# Substitutions in a minibinder against a flavodoxin-like domain

The target was a flavodoxin-like domain-containing protein, a fold in which helices flank a central β-sheet. The binder was a helical minibinder of 91 residues.

Target sequence: MSNLEIIIGSQMGSAEYVAEQLAEDLESRSVSCNLHEQPDLSECTGDTWLIVTSTYGAGDYPENLLPFISQLQAKSDMSHIKFAVVGIGDSSYDTYNYAAINGAKLLTDKGAKPLLPTLTIDVLDEALPEDTALEWLPELSEILKAS

Starting binder: LLELLEEFLELMQDPDSTVEDLGEVALKLQKEYKKNADEMSDEQKKQYEKILKLMKKFIEFVEENEDEEDFDEGIHITYEEIKKLYERLKQ

Computed backbone of the complex, before any changes:
Amino acid sequence: MSNLEIIIGSQMGSAEYVAEQLAEDLESRSVSCNLHEQPDLSECTGDTWLIVTSTYGAGDYPENLLPFISQLQAKSDMSHIKFAVVGIGDSSYDTYNYAAINGAKLLTDKGAKPLLPTLTIDVLDEALPEDTALEWLPELSEILKAS
Amino acid sequence: LLELLEEFLELMQDPDSTVEDLGEVALKLQKEYKKNADEMSDEQKKQYEKILKLMKKFIEFVEENEDEEDFDEGIHITYEEIKKLYERLKQ
Repeated sequence: MSNLEIIIGSQMGSAEYVAEQLAEDLESRSVSCNLHEQPDLSECTGDTWLIVTSTYGAGDYPENLLPFISQLQAKSDMSHIKFAVVGIGDSSYDTYNYAAINGAKLLTDKGAKPLLPTLTIDVLDEALPEDTALEWLPELSEILKAS
Repeated sequence: LLELLEEFLELMQDPDSTVEDLGEVALKLQKEYKKNADEMSDEQKKQYEKILKLMKKFIEFVEENEDEEDFDEGIHITYEEIKKLYERLKQ
């Protein structure tokens, strides 16, 4: 596995910042990353994906992620894809992390293989979201090395 | 620096605040940060730089969505992140 496709769903910078921190750490471990701030399915040419997304509105995907989601919905088979998802949300809302949860479900419904359970980060936790994600990241790195 | 952060957090919660109000405070914070950055720890610099990025993105969002009255989860996420960084810097 040479390039990890990092797919960012972010309108106000939170998921983008987390993705940047994760990419920096992965690069320091010789995992090459492609960051997609305006994701387009045709540009995500690697088979291993990391989706980092927050949730907006009433459980909606961030606006920058909507074209990518529409492209995925049009696909009938994504069984060649392996993926992980990091979600950022607020547990005081009924729609907590729906973008991450629904994104993962969309991919599995199309046959893609989750590498790990979706990480749901709560901004109400005392830990900063990027620190929670970085603490989780070694688990993903071990799976990527084993492949 | 902390007083400007408090002001920005207050403006984020104030329905009468404008993009201009937010931008003025963010610009003042950026200028004061640059004046004092050499005296900060690496951790403090990272925290302020994250705050400035979040402020910029929030202002851009508000500019594009003027008159939006129902910004529930996304805005609250950003508010809570800036507030958490403020509390850490205050300690």

The site lay mainly on target loops, around Met12, Thr55 to Gly57, Asp90 to Asn97 and Val123 to Leu128, with helical residues such as Ser14, Tyr17 and Glu130 alongside. The binder faced it with helices 3 and 4 and the loop between them. All structures and changes in binding described here were predicted, not measured. Each step altered the baseline, the best design up to that point.

## Step 1: I75S

Binder Ile75, in helix 4, rested against target Met12. Replacing it with serine was predicted to diminish binding. Ser75 still reached Met12, but a small polar side chain probably covered the greasy methionine less well.

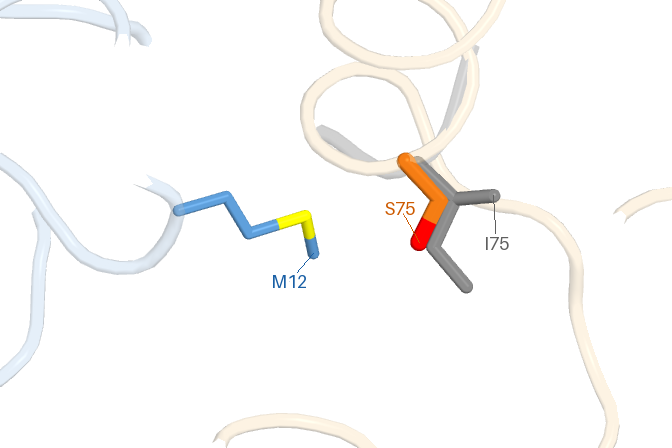
I75S beside target Met12, with the old side chain in gray, the new one in orange and target residues in blue. Throughout, dashed lines are the polar contacts of just the one model drawn; only those that persist from model to model count as bonds in the text.

## Step 2: E81K

Binder Glu81, in helix 4, hydrogen-bonded to target Ser14 and touched Pro129, close to the like charge of Glu130. With lysine there, the design scored far below the baseline. It could no longer be placed reliably on the target. Lysine cannot accept a hydrogen bond through its side chain, so the Ser14 bond may have mattered more than relief from repulsion.

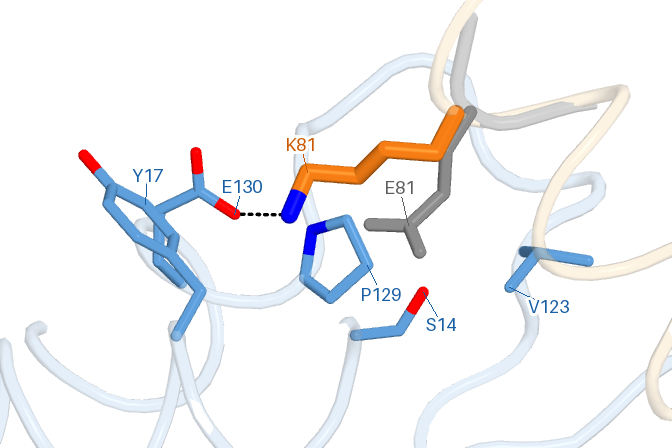
E81K with target Ser14, Pro129 and Glu130.

## Step 3: D72N

Binder Asp72, in the loop, touched target Gly57 and bonded through its backbone to Tyr93. The change to asparagine was computed to be roughly neutral and was not kept. Asn72 held the Gly57 contact without the Tyr93 bond, suggesting that neither that bond nor the charge was essential.

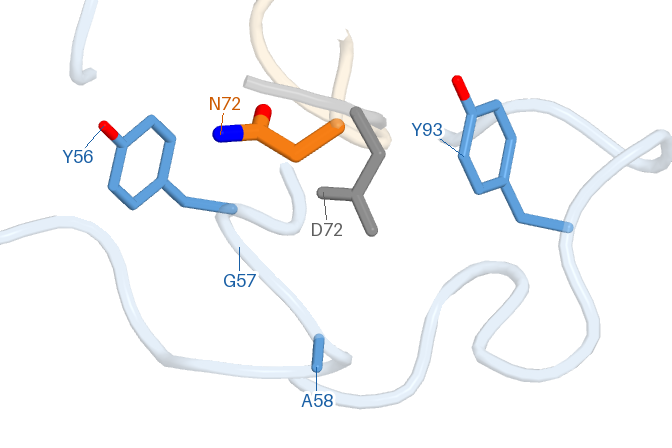
D72N with target Tyr56, Gly57 and Tyr93.

## Step 4: K53Y, F71L, I77V, E80H

Binder Lys53, in helix 3, formed a salt bridge with target Glu20, while Phe71 in the loop had no steady partner. In helix 4, Ile77 contacted target Ile88, Gly89 and Val123, and Glu80 lay against Val123 and Leu124. Together the substitutions were predicted to boost binding, and this design became the baseline.

Tyr53 lay across target Gly13 and Tyr17 and hydrogen-bonded to Glu16. Leu71 grazed Tyr93, Val77 gave up Ile88, and His80 kept its predecessor's partners. The tyrosine's broader contact and the removal of an acid near an acidic target loop were both plausible contributors, but neither was isolated.

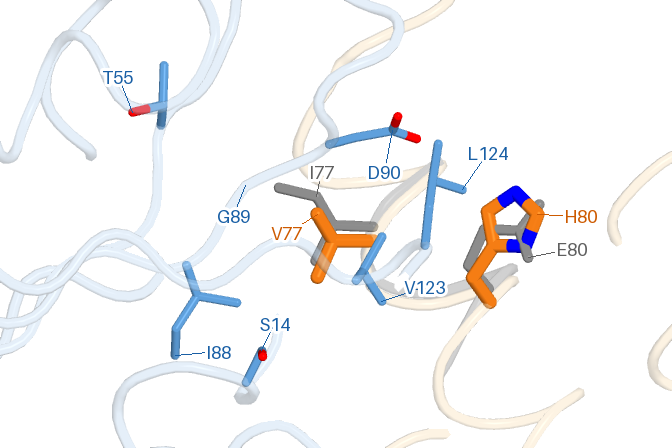
I77V and E80H with target Ile88, Gly89, Val123 and Leu124.

## Step 5: K57F, D72N, V77I

Binder Lys57, in helix 3, touched target Met12 and Gly13 and formed a salt bridge with Glu16. Asp72 contacted target Tyr56 and bonded to the Gly57 backbone, and Val77 met Gly89 and Val123. The modelled interaction got weaker with this set.

Ile77 regained target Ile88 and Phe57 kept Met12 and Gly13, but Asn72 lost the Gly57 bond. Target Glu16 lost both its salt bridge and its bond from binder Tyr53, which may have outweighed the added nonpolar contact.

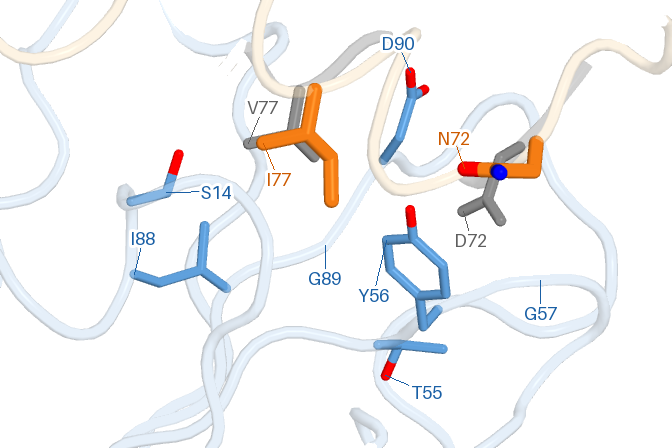
V77I and D72N with target Tyr56, Gly57, Ile88 and Gly89.

## Step 6: F61Q, D72N, E73K

Binder Phe61, in helix 3, leaned on target Gln11 and Met12, and Asp72 met Tyr56 and Gly57. Glu73, in helix 4, nestled among target Thr55, Gly89, Asp90 and Tyr93, bonding to the backbones of Asp90 and Asn97. The combination was computed to be strongly unfavorable.

Gln61 added a bond to the target's Gln11 backbone, but Asn72 only brushed Tyr93, and Lys73 contacted just Gly57 and Tyr93. Binder Gly74 also lost its backbone bond to target Thr55. Backbone NH groups suit a carboxylate and not an amine, so losing Glu73 was a likely cause.

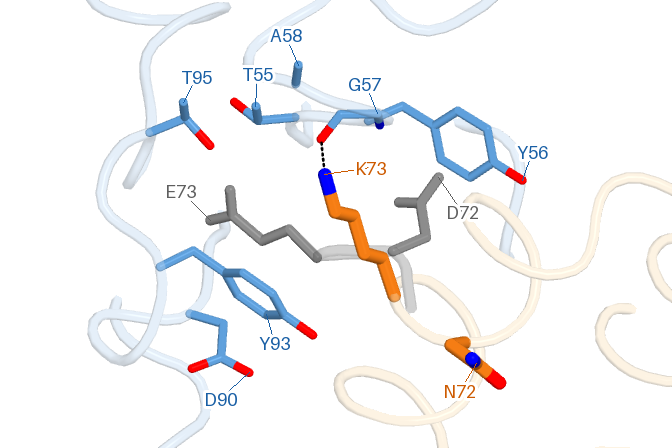
E73K and D72N with target Thr55, Gly57, Asp90 and Tyr93.

## Step 7: T78V

Binder Thr78, in helix 4, made only glancing contact with target Met12. The valine variant scored level with the baseline and was set aside. Val78 sat more fully against Met12, as suits a methyl replacing a hydroxyl, while binder Asp72 lost touch with target Tyr56.

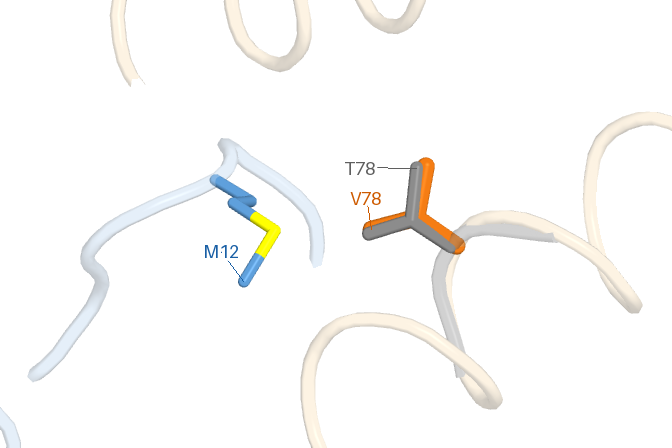
T78V beside target Met12.

## Step 8: K57M, H80M, K84M

Binder Lys57 paired with target Glu16, and His80 touched Val123 and Leu124. Lys84, in helix 4, bonded to the target backbone at Val123, Asp125 and Ala127 and lay against Leu128. Methionine at all three positions left predicted binding about unchanged, so the baseline stood.

The methionines kept the nonpolar contacts but lost the lysines' polar bonds. New contacts from binder Phe58 and Thr78 to target Met12 may have compensated.

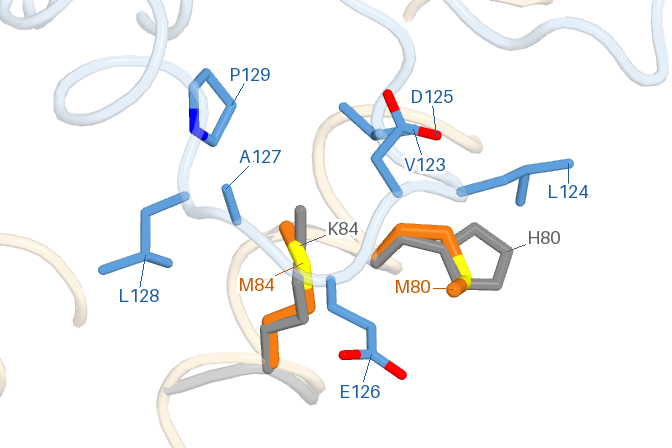
K84M and H80M along target Val123 to Pro129.

## Step 9: F61L, E81Q, K84Y

Binder Phe61 touched target Gln11 and Met12, Glu81 bonded to Ser14, and Lys84 held the backbone of the loop around Asp125. These substitutions were predicted to destabilize the complex severely. No dependable binding arrangement emerged, leaving no new contacts to interpret. Losing the carboxylate at binder position 81 was a suspect, as in step 2, though either other change could have contributed.

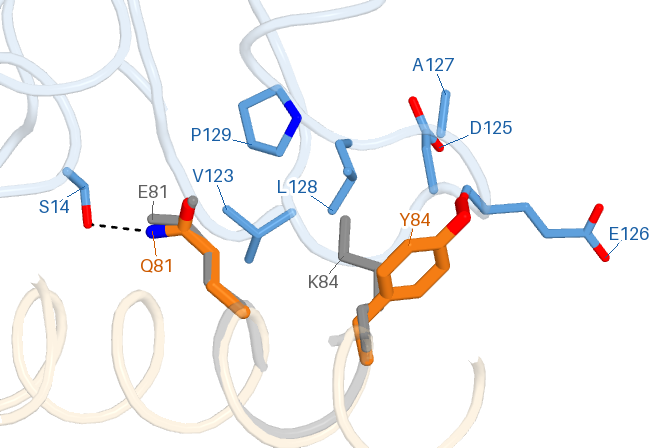
K84Y and E81Q with target Ser14, Val123, Asp125 and Ala127.

## Step 10: D42P

Binder Asp42, in helix 3, had no lasting contact with the target. Proline made no appreciable difference to the modelled interaction and was not retained. It too stayed clear of the target, which probably explained the result.

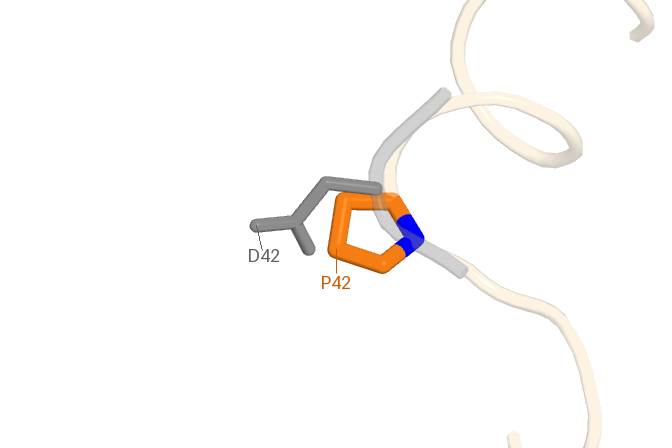
D42P, with no target residue near enough to be drawn.

## Step 11: F61Y, E73W, I75R

Binder Phe61 and Ile75 both contacted target Met12, while Glu73 bonded to the Asp90 and Asn97 backbones. The resulting design scored far below the baseline.

Tyr61 gained a hydrogen bond to target Gln11, but Trp73 reached only Gly57 and Tyr93, and Arg75 scarcely met Met12. The bond between binder Gly74 and target Thr55 disappeared. Bulky replacements had probably unseated the start of helix 4.

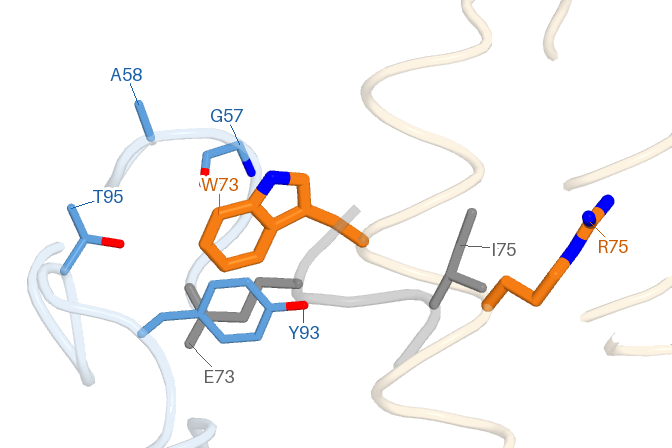
E73W and I75R with target Gly57, Tyr93 and Thr95, the old binder overlaid on the new pose.

## Step 12: E73M, G74F, T78L, H80M

All four positions lay in helix 4. Binder Glu73 bonded to the target's Asp90 loop, Gly74 made a backbone-to-backbone bond with Thr55, Thr78 skimmed Met12, and His80 touched Val123 and Leu124. The modelled interaction became much weaker.

Phe74 met target Gln11, Met12 and Tyr56, and Leu78 met Met12. However, the Thr55 bond was gone, Met73 retained only Tyr93, and Met80 had no steady partner. A ring in place of glycine may have prevented close approach, compounding the loss of the glutamate.

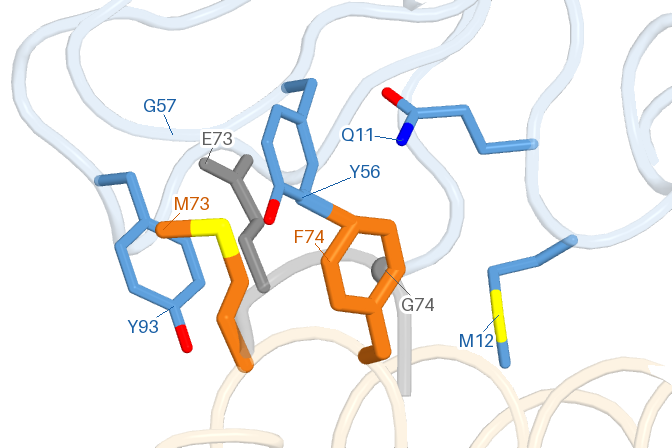
E73M and G74F with target Gln11, Met12, Tyr56 and Tyr93, the old binder overlaid on the new pose.

## Step 13: H76S

Binder His76, in helix 4, touched and hydrogen-bonded to target Tyr93. Serine was predicted to stabilize the complex and was carried into the baseline. Ser76 stayed against Tyr93 and bonded to Asp90, while binder Glu73 gained contact with target Tyr96. The small hydroxyl probably served the aspartate well while leaving its neighbor room to settle.

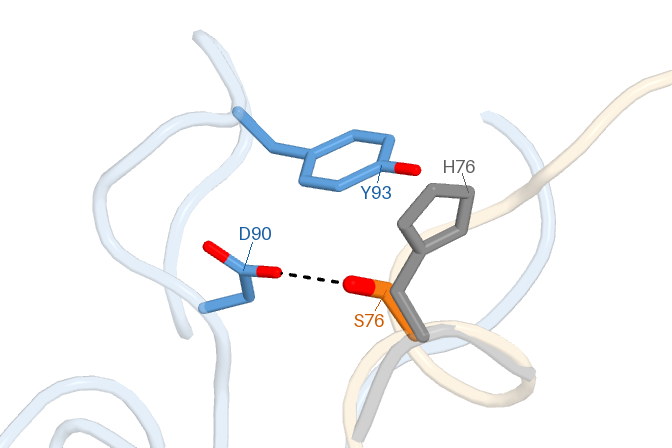
H76S with target Asp90 and Tyr93.

## Step 14: K50M, F58L, E73K

In helix 3, binder Lys50 lay against target Tyr17 and formed a salt bridge with Glu130, and Phe58 touched Met12. Glu73 remained bonded to the target's Asp90 and Asn97 backbones. This set was predicted to diminish binding sharply. The binder's position became too uncertain to assign contacts. Lysine at 73 was again a suspect, as in step 6, but so was removal of the salt bridge.

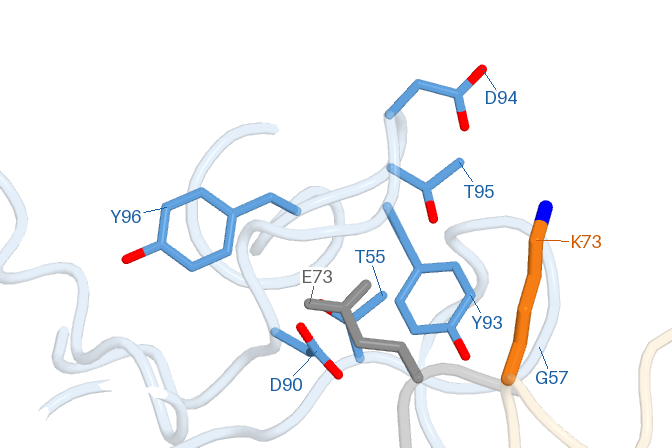
E73K with target Thr55, Asp90, Tyr93 and Tyr96.

## Step 15: K57M

In this baseline, binder Lys57 contacted only target Met12. Methionine scored about the same and was not adopted. Met57 touched both Met12 and Gly13, suggesting that an unbranched chain could serve here with or without a charge.

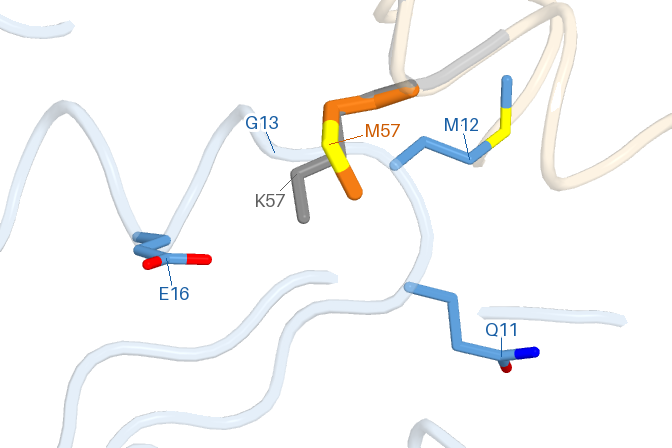
K57M with target Met12, Gly13 and Glu16.

## Step 16: F61H, D72N, T78V

Binder Phe61 and Thr78 contacted target Met12. Asp72 touched target Tyr56 and Gly57, with hydrogen bonds to Gly57 and Tyr93. The combination was computed to be favorable and became the baseline.

His61 reached target Gln11, Met12 and Tyr56, Asn72 kept Tyr56 and Gly57 without the hydrogen bonds, and Val78 stayed on Met12. Binder Glu68 gained a bond to target Tyr56, and Leu54 met Gly13. D72N and T78V had each been neutral on earlier baselines, which hinted at a role for the histidine without establishing it.

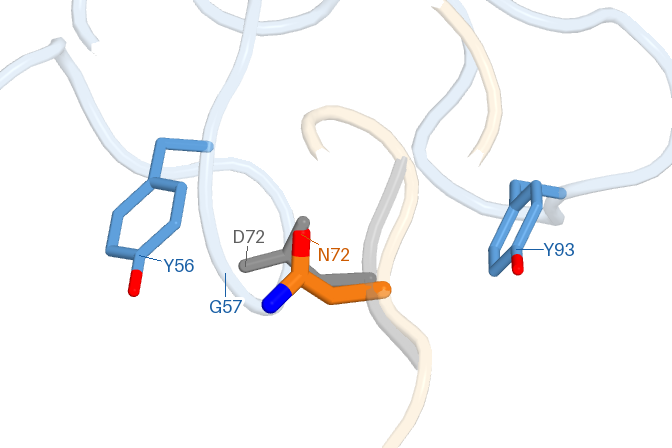
D72N with target Tyr56, Gly57 and Tyr93.

## Step 17: K50E, K57Y, N72L

Binder Lys50 and Lys57 formed salt bridges with target Glu130 and Glu16, respectively, and Asn72 touched Tyr56 and Gly57. With these replaced, the design scored far below the baseline.

Glu50 put a like charge beside target Glu130, and Tyr57 touched Glu16 without pairing with it. Binder Tyr53 switched its bond from target Glu16 to Glu20, while binder His61, Glu68 and Leu72 no longer held target Tyr56 as before. Repulsion and the lost Tyr56 contacts probably both contributed.

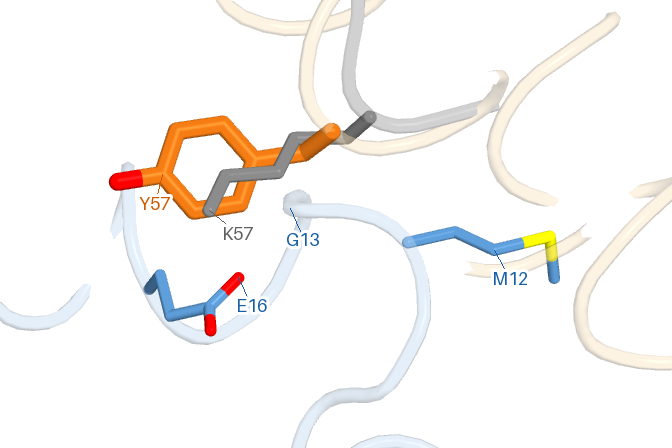
K57Y with target Met12, Gly13 and Glu16.

## The best design and what the target wants

The best design came from step 16 and carried K53Y, F61H, F71L, D72N, H76S, I77V, T78V and E80H. It scored far above the starting binder, with a confidently predicted interface.

Final binder: LLELLEEFLELMQDPDSTVEDLGEVALKLQKEYKKNADEMSDEQKKQYEKILYLMKKFIEHVEENEDEEDLNEGISVVYHEIKKLYERLKQ

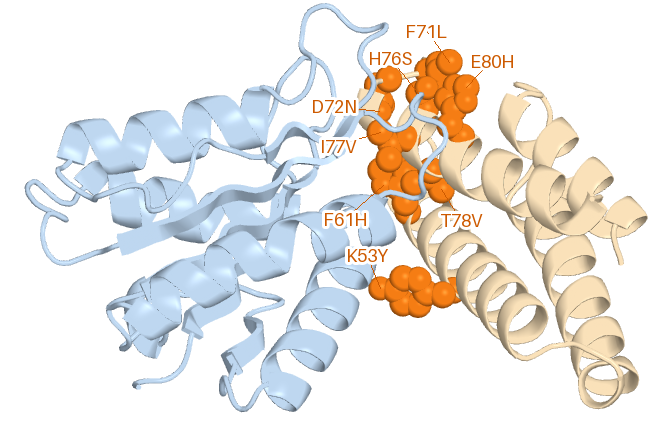
The final complex, with the target in pale blue, the binder in pale orange and side chains that differ from the start as orange spheres.

The predictions favored a binder with two glutamates in helix 4, despite the target's acidity: Glu81 for target Ser14, and Glu73 for the Asp90 and Asn97 backbones. Every design that replaced either scored far lower, although only position 81 was tested alone. Nearby, the favored binder residues were Gly74, allowing a close approach to target Thr55, and a small hydroxyl at 76 for target Asp90.

Target Met12 was best served by nonpolar cover, notably binder Ile75, with Phe58 and Val78 alongside. The best design also used binder Tyr53 over target Gly13 and Tyr17, His61 near Tyr56, and Lys50 opposite Glu130, though none was isolated. Binder position 57 accepted lysine or methionine, and 72 aspartate or asparagine.

The predictions argued against lysine at binder position 81 and serine at 75. On the weaker evidence of combined substitutions, they also disfavored bulky residues at 73 to 75, aromatic rings at 57 and an acid at 50.